# Reviewing a two-helix minibinder for a DUF3558 domain-containing protein

The target is a DUF3558 domain-containing protein from Actinokineospora.

Target sequence: MGVRSWAGAVLVAVALGTSACSSDEQAAPPPPTPIGDGPLRLTDPCTLLPASAASVAGLRRVTPTGGTGYRDCQFEHGPQGSAPDYSVSVGIIASGEFPSTQDSTLFVRDTTAPAGRQGTRLRYTAVPACQYVADTAPKERISVMVTGAAGGAEQACQVLDSLAAEVVKALPAGV

Starting minibinder sequence: NDKAFFIINIRQLLRYVLRRLEYRLRRRKKKDDDDDEEDEEEEERELYNALSFLLKIIEKYILR

This is the structural model for those sequences.
Amino acid sequence: MGVRSWAGAVLVAVALGTSACSSDEQAAPPPPTPIGDGPLRLTDPCTLLPASAASVAGLRRVTPTGGTGYRDCQFEHGPQGSAPDYSVSVGIIASGEFPSTQDSTLFVRDTTAPAGRQGTRLRYTAVPACQYVADTAPKERISVMVTGAAGGAEQACQVLDSLAAEVVKALPAGV
Amino acid sequence: NDKAFFIINIRQLLRYVLRRLEYRLRRRKKKDDDDDEEDEEEEERELYNALSFLLKIIEKYILR
Repeated sequence: MGVRSWAGAVLVAVALGTSACSSDEQAAPPPPTPIGDGPLRLTDPCTLLPASAASVAGLRRVTPTGGTGYRDCQFEHGPQGSAPDYSVSVGIIASGEFPSTQDSTLFVRDTTAPAGRQGTRLRYTAVPACQYVADTAPKERISVMVTGAAGGAEQACQVLDSLAAEVVKALPAGV
Repeated sequence: NDKAFFIINIRQLLRYVLRRLEYRLRRRKKKDDDDDEEDEEEEERELYNALSFLLKIIEKYILR
């Protein structure tokens, strides 16, 4: 008596025709884990320097890496198979605090506005590096960093200024 | 957390150091051709400067 009441289990598989019986489905890669609450929290930083702009600049994309609270895309300049003469990082930083802007022993700081977006340029005092940082939200920033230029930090900044403009142009609308 | 900016910079500079070291070790015969002794000394100085700079950042902003 009791068991026949239970035999009425309705099949969930009544969905008709959705069976795209996919032994071999074309799944998109899983979305990235959000790195905060800002507008770029799911953005692949490699999209912020599009392949066409990277190619014009002579940059090859290399395997990206990431860390806690940030995501970045790496590029190298120079012939394939040789040591790069400089590298480029495009990063998205989900941080509430922008580290000290008053430390002139580590950085020479300027205000710049590549492609009209006001931000901070950091010329490194002891390494051949230059970095552009700009807010995209109260707790979200982008970073473009050039490292290793043979002409030192000044050459790194020259390269950075043009690349930062391209990255700013690639920001999603409304950012 | 609030130190993410310094962490990303430390990783970038460390990556720079490691890539330069890796290329020296793998591509040494490409450097035999040219002013390789002078180029090696300059790279060693750059690596030392980058490591010293990383240490200053770590001491000032991470370890304080």

Everything said here about structure and binding is a structural model's prediction, plausible but not tested by experiment.

## Helix 1 beside Pro99 and Gln74

The first mutant carries two substitutions in the binder's helix 1, Phe6 to Tyr and Arg27 to Ala. It performs on a par with the working design in silico, so the starting sequence stays in place. Phe6 rests against the target's Pro99, and Tyr6 does the same, probably because the aromatic ring is kept. Position 27 has no lasting target contact with either residue. Elsewhere, the binder's Lys60 loses its packing against the target's Asp103.

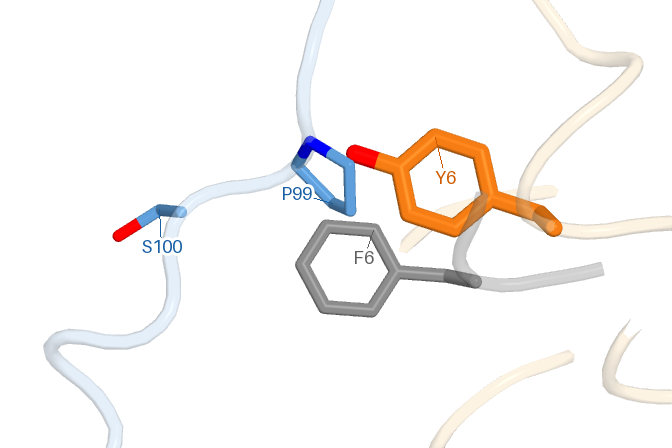
Phe6 to Tyr beside the target's Pro99 and Ser100, with the old side chain in gray, the new one in orange and the target's residues in blue. Dashes in these pictures mark polar contacts in a single prediction; some don't hold up in repeat predictions, and the text doesn't count them.

The next mutant has a single substitution, Gln12 to Asn, midway along helix 1. It outperforms the working design in silico and replaces it. Gln12 hydrogen-bonds to the target's Gln74 and lies against Met145. The shorter Asn12 keeps both contacts and adds a hydrogen bond to Ser89, an extra polar partner that may account for the gain. Near the start of the binder, Asp2 gains a backbone hydrogen bond to the target's Ser95, and Ala4 now meets Gly69 and Tyr70. Two contacts disappear: Tyr23 with Ser82, and Tyr61 with Leu106.

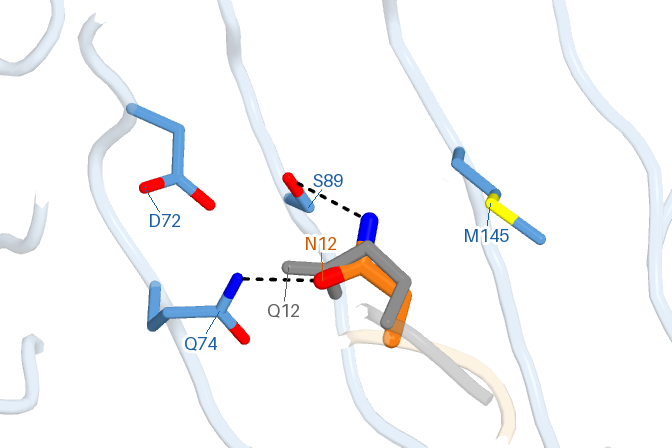
Gln12 to Asn, shown with the target's Asp72, Gln74, Ser89 and Met145.

Two neighbors in helix 1 change together in the following mutant: Phe5 to Gln and Phe6 to Lys. The pair is predicted to impair binding, and the working design is kept. Phe5 sits among the target's Ile93, Phe98, Pro99, Gln131 and Val133, while Phe6 covers Glu97, Phe98 and Pro99. Gln5 is left with a hydrogen bond to Arg141, and Lys6 has no lasting contact. The binder also shifts on the target, losing the contacts of Asp2 and Ala4. The likely reason is that polar side chains cannot replace two aromatic rings on a largely hydrophobic surface, though the mutant doesn't show which loss matters more.

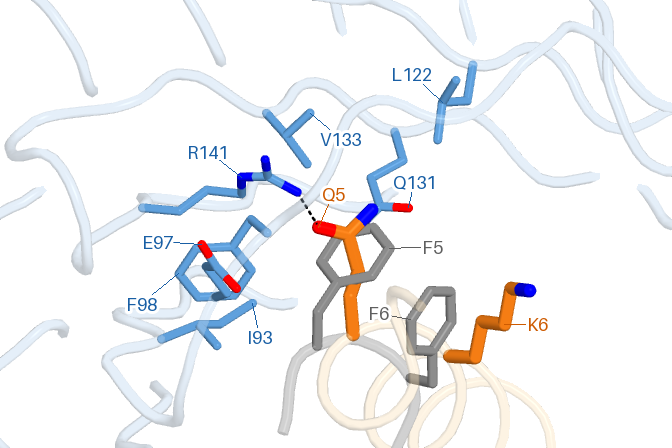
Phe5 to Gln and Phe6 to Lys, near the target's Ile93, Phe98, Gln131, Val133 and Arg141.

## The strand surface around Tyr70, Ile93 and Ser143

This mutant combines Ile8 to Tyr with Tyr23 to Arg, both in helix 1. The calculation favors it, and it becomes the working design. Ile8 lies against the target's Tyr70, Asp72 and Ile93. Tyr8 stays on Tyr70 and Ile93, reaches Gly91 and Ser143, and hydrogen-bonds to Ser89 and Ser143. A larger side chain that is both aromatic and polar plausibly suits this mixed surface. Position 23 has no lasting contact before or after, but the two substitutions were not tested apart.

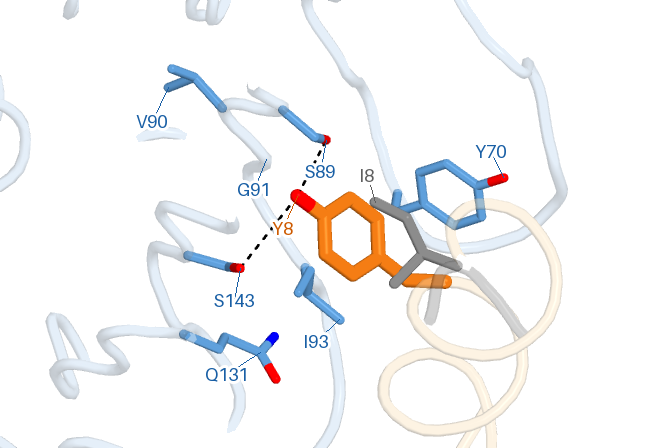
Ile8 to Tyr on the target strands that carry Tyr70, Ser89, Gly91, Ile93 and Ser143.

Next come Arg15 to His in helix 1 and Lys56 to Pro in helix 2. This mutant strongly underperforms in silico, and the working design stands. Arg15 hydrogen-bonds to the target's Gln74 and to the backbone of Thr63, whereas His15 only grazes Glu76. Lys56 lies along Leu106, a contact that Pro56 lacks and that the neighboring Ile57 picks up. Proline tends to disrupt helices, which may explain much of the drop, but the loss of Arg15 cannot be separated from it.

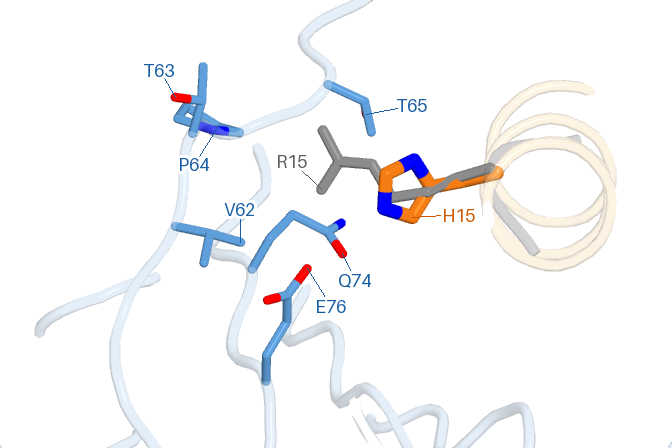
Arg15 to His, with the target's Thr63, Thr65, Gln74 and Glu76 nearby.

Another helix 1 pair follows: Tyr8 to Arg and Leu13 to Ala. The calculation disfavors it by a wide margin, and it is not carried forward. In the working design, Tyr8 makes the contacts described above, and Leu13 nestles against the target's Tyr124 and Met145. For the mutant, the model finds no placement reliable enough to read contacts from. Both substitutions remove hydrophobic surface, which could weaken the predicted hold of helix 1, but their shares are unknown.

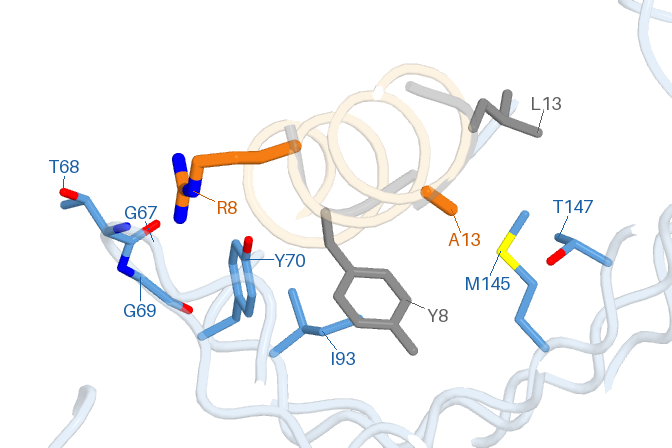
Tyr8 to Arg and Leu13 to Ala, laid onto the earlier design's pose near the target's Tyr70, Ile93 and Met145.

Position 8 changes again in a mutant that pairs Tyr8 to Met with Asn49 to Arg in helix 2. It neither gains nor loses ground in silico, so the working design remains. Met8 still covers the target's Tyr70 and Ile93 but gives up Gly91, Ser143 and both hydrogen bonds. Arg49 settles against Ala126, which Asn49 merely brushes. Methionine's hydrophobic bulk may preserve enough of the surface contact, although help from Arg49 cannot be excluded.

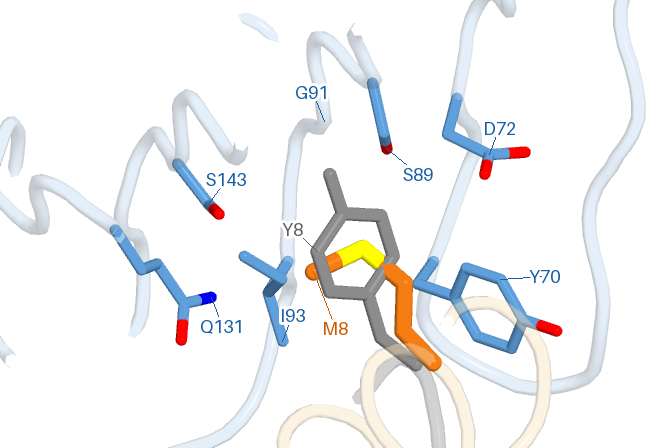
Tyr8 to Met, with the target's Tyr70, Ser89, Gly91, Ile93 and Ser143.

In the next mutant, Tyr8 to Asp is joined by Lys56 to Tyr in helix 2. It is predicted to impair binding, and the working design is retained. Asp8 keeps contact with the target's Tyr70 but loses the rest of Tyr8's network and sits close to Asp72. Tyr56 stays on Leu106, just as Lys56 does. Repulsion between the two acids is a reasonable explanation, though the change at position 56 came along with it.

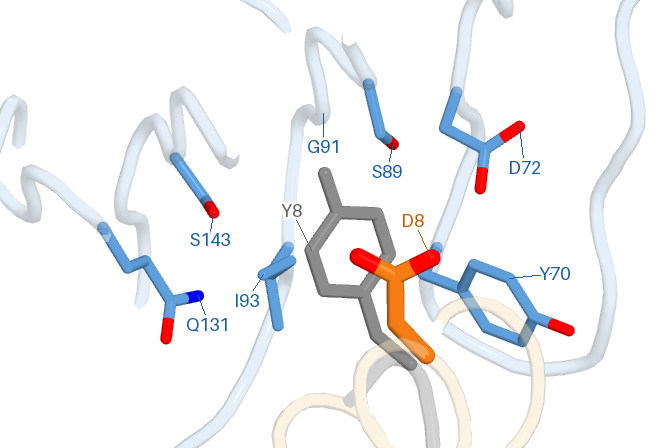
Tyr8 to Asp, near the target's Tyr70, Asp72, Ser89 and Ser143.

## The Thr65 loop and the Leu106 patch

Adjacent helix 1 residues change here: Arg11 to Thr and Asn12 to Leu. The mutant matches the working design in silico and does not replace it. Arg11 hydrogen-bonds to the target's Tyr70 and to the backbone of Thr65 and Gly66, while Thr11 keeps only a contact with Thr65. Leu12 loses Asn12's hydrogen bonds to Gln74 and Ser89 but lies against Ser89 and Met145. Hydrophobic contact from Leu12 may offset some of the lost polar contacts.

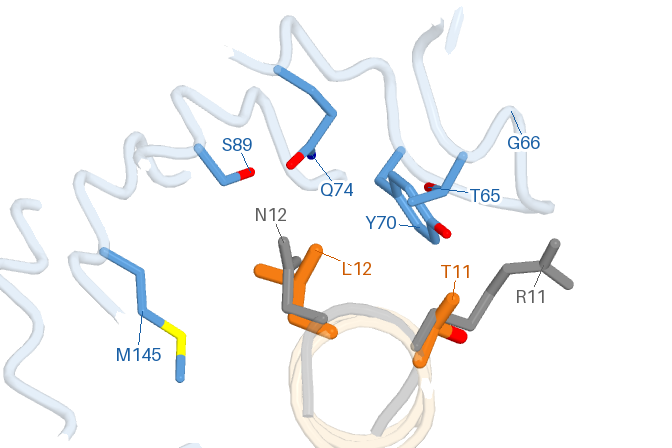
Arg11 to Thr and Asn12 to Leu, facing the target's Thr65, Gly66, Gln74, Ser89 and Met145.

The following mutant joins Arg15 to Asn in helix 1 with Phe53 to Leu in helix 2. Its predicted binding is essentially unchanged, and the working design stays. Asn15 only skims the target's Thr65 and Gln74, so Arg15's hydrogen bonds are gone. Leu53 remains on Leu106 and Tyr124, exchanging Ala126 for Val127. Leucine is still hydrophobic, which may be enough at this patch. Arg19 also gains a hydrogen bond to the backbone of the target's Thr147, so compensation is possible.

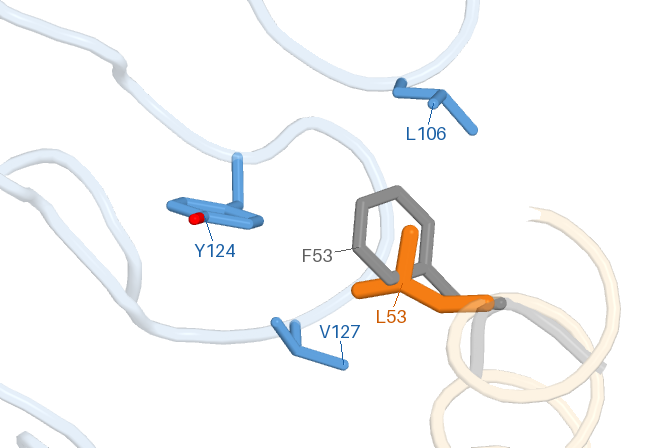
Phe53 to Leu at the target's Leu106, Tyr124 and Val127, with the old binder laid onto the new pose.

## From the Pro99 loop to Asp103

Phe6 to Tyr returns, this time alone and in the current working design. It underperforms in silico and is set aside. Phe6 now touches the target's Glu97, Phe98 and Pro99, and Tyr6 keeps all but Phe98. Losing that contact may be what costs the mutant. In the starting design, where the same substitution made no difference alongside Arg27 to Ala, Phe6 did not touch Phe98.

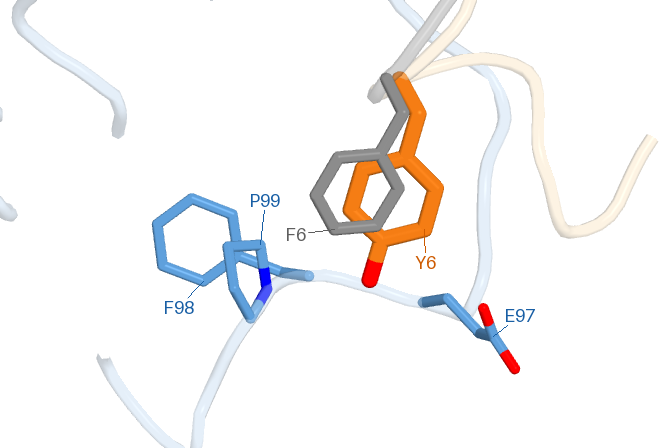
Phe6 to Tyr beside the target's Glu97, Phe98 and Pro99, with the old binder laid onto the new pose.

Arg26 to Lys in helix 1 and Phe53 to Tyr in helix 2 form the next mutant. The calculation disfavors it, leaving the working design in place. Arg26 has only a glancing contact with the target's Ala83, and Lys26 has none that lasts. Tyr53 keeps Phe53's contacts with Leu106, Tyr124 and Ala126, then adds Val127 and a hydrogen bond to the backbone of Leu106. On contacts alone this should not be worse, so the result remains unexplained.

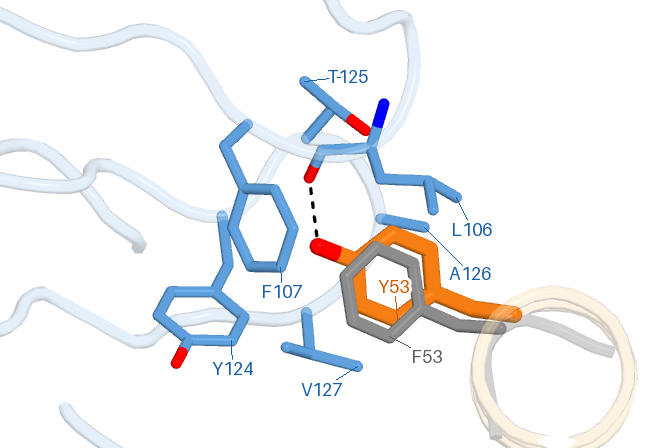
Phe53 to Tyr, among the target's Leu106, Tyr124, Ala126 and Val127.

Two helix 2 positions change next, Asn49 to Leu and Tyr61 to Arg. Together they are predicted to impair binding, and the working design holds. Tyr61 lies against the target's Asp103 and hydrogen-bonds to it. Arg61 loses that residue and just reaches Phe98, despite a charge that could in principle pair with Asp103. Position 49 hardly meets Ala126 in either form. Phe6 also loses Glu97 and Pro99, so the loss of Tyr61's contacts may be only part of the cause.

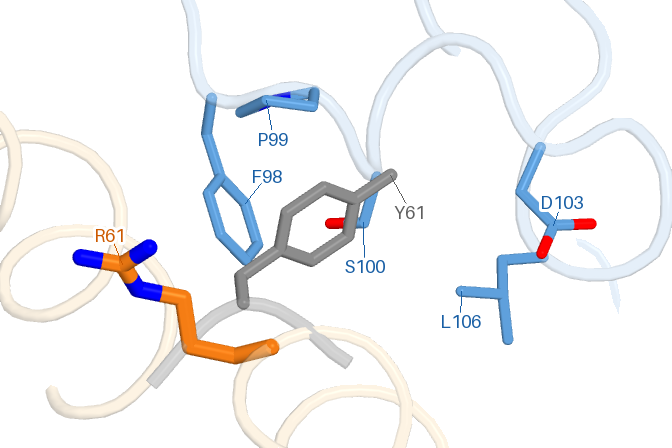
Tyr61 to Arg, with the target's Phe98, Asp103 and Leu106.

## The ends of the binder and the Gln131 strand

One mutant changes both ends of the binder: Ile7 to Met in helix 1 and Arg64 to His in the final loop. It ranks level with the working design, which is kept. Residue 7 makes only marginal contact with the target's Tyr70 in either form. Arg64 forms a salt bridge with Glu97, and His64 has no lasting contact. The lost salt bridge may therefore contribute little, unless small shifts around Phe5 and Phe53 make up for it.

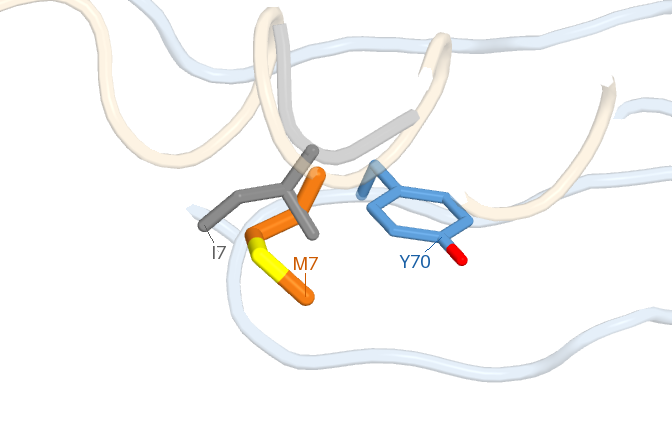
Ile7 to Met, close to the target's Tyr70.

Phe5 to Tyr in helix 1 is then combined with Ala50 to Phe in helix 2. This mutant falls far behind the working design in silico and is dropped. Tyr5 keeps the target's Ile93, Pro99 and Val133 and hydrogen-bonds to Gln131, but loses Phe98. Phe50 lies against Val127, where Ala50 has only slight contact. Phe6 loses Glu97 and Phe98 as well. These changes don't readily account for so large a drop, and neither substitution can be singled out.

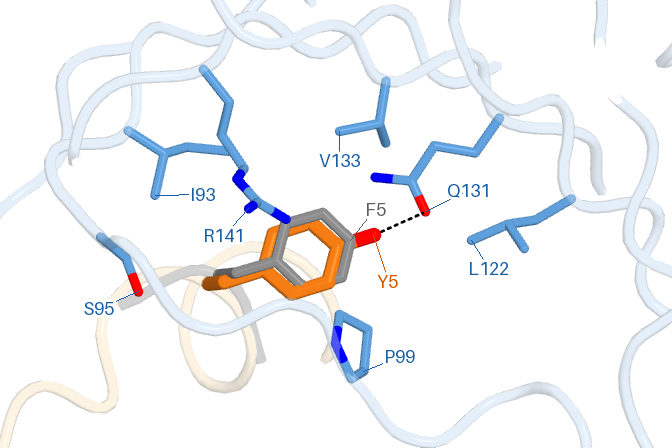
Phe5 to Tyr, surrounded by the target's Ile93, Pro99, Gln131 and Val133.

## Helix 1 between Tyr124 and Pro84

Two helix 1 residues become valine in this mutant: Asn9 to Val and Arg19 to Val. It outperforms the working design in silico and takes its place. Asn9 hydrogen-bonds to the target's Tyr124 and Gln131, while Val9 simply lies against Tyr124. Arg19 forms a salt bridge with Glu76, a hydrogen bond to Ser87 and a contact with Pro84, of which Val19 keeps only Pro84. Hydrophobic contact with Tyr124 and Pro84 may be worth more here than the polar links, but the two valines were not tested separately.

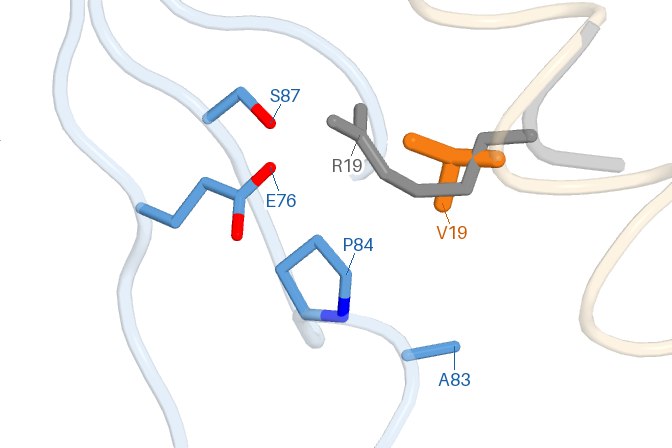
Arg19 to Val, near the target's Glu76, Pro84 and Ser87.

Leu21 to Lys, also in helix 1, is tested alone. It leaves predicted binding about where it was, and the working design is unchanged. Neither side chain has a lasting contact with the target, which fits the flat result. The only recorded difference is that Ile57 in helix 2 loses its contact with the target's Phe107.

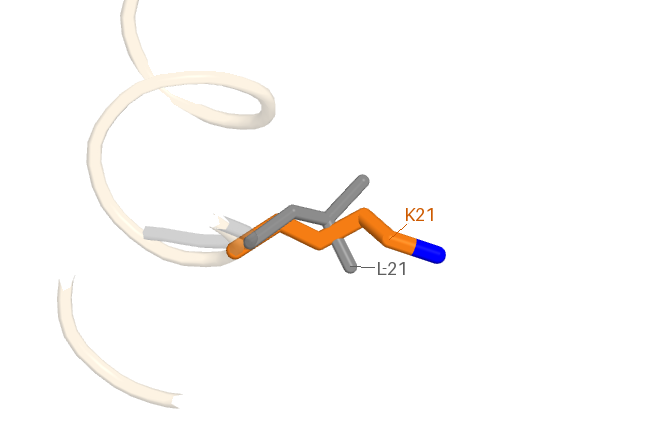
Leu21 to Lys, at a position with no target residue close by.

## The assembled interface

The best design overall is the mutant that introduced Val9 and Val19. It differs from the start by Ile8 to Tyr, Asn9 to Val, Gln12 to Asn, Arg19 to Val and Tyr23 to Arg, and is predicted to bind far better.

Final minibinder sequence: NDKAFFIYVIRNLLRYVLVRLERRLRRRKKKDDDDDEEDEEEEERELYNALSFLLKIIEKYILR

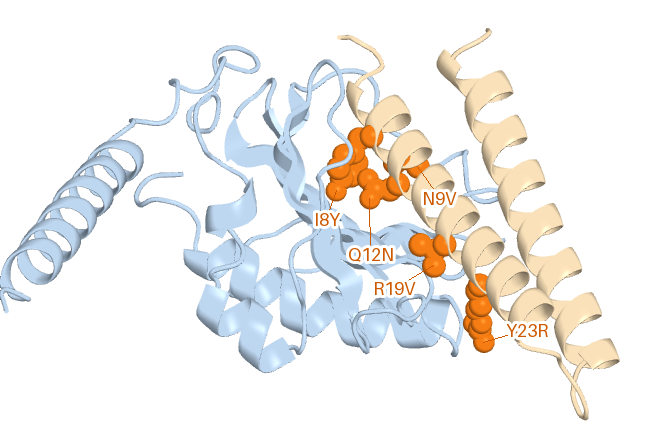
The whole final complex, with the target in pale blue, the binder in pale orange and the side chains that differ from the start as orange spheres.

## What this target wants from a binder

The predictions favor a helix 1 that leads with aromatic residues. Phe5 and Phe6 cover the target's Ile93, Phe98, Pro99 and Val133, and polar replacements made together there do worse. Even tyrosine is a risk: at position 6 it ranges from neutral to harmful, and at position 5 it was tried only in a poor pair.

Position 8 calls for a large side chain that can cover Tyr70 and Ile93. Tyrosine also reaches Ser89 and Ser143, and methionine holds level. Aspartate, close to the target's Asp72, and arginine are best avoided, although each was tested with a partner.

At position 12, asparagine has the clearest support, since it improved on glutamine by itself. Valines at positions 9 and 19 are favored as a pair against Tyr124 and Pro84.

On helix 2, position 53 needs a hydrophobic side chain for Leu106 and Tyr124. Phenylalanine serves well and leucine may be tolerated, while tyrosine appeared only in a weaker pair. Tyr61 is worth keeping opposite Asp103, and proline at position 56 is a poor bet within the helix.

Position 21 looks free to vary, and positions 7 and 64 may be too. Across this surface, adding a hydrogen bond is no guarantee of a better prediction; covering the hydrophobic patches matters at least as much.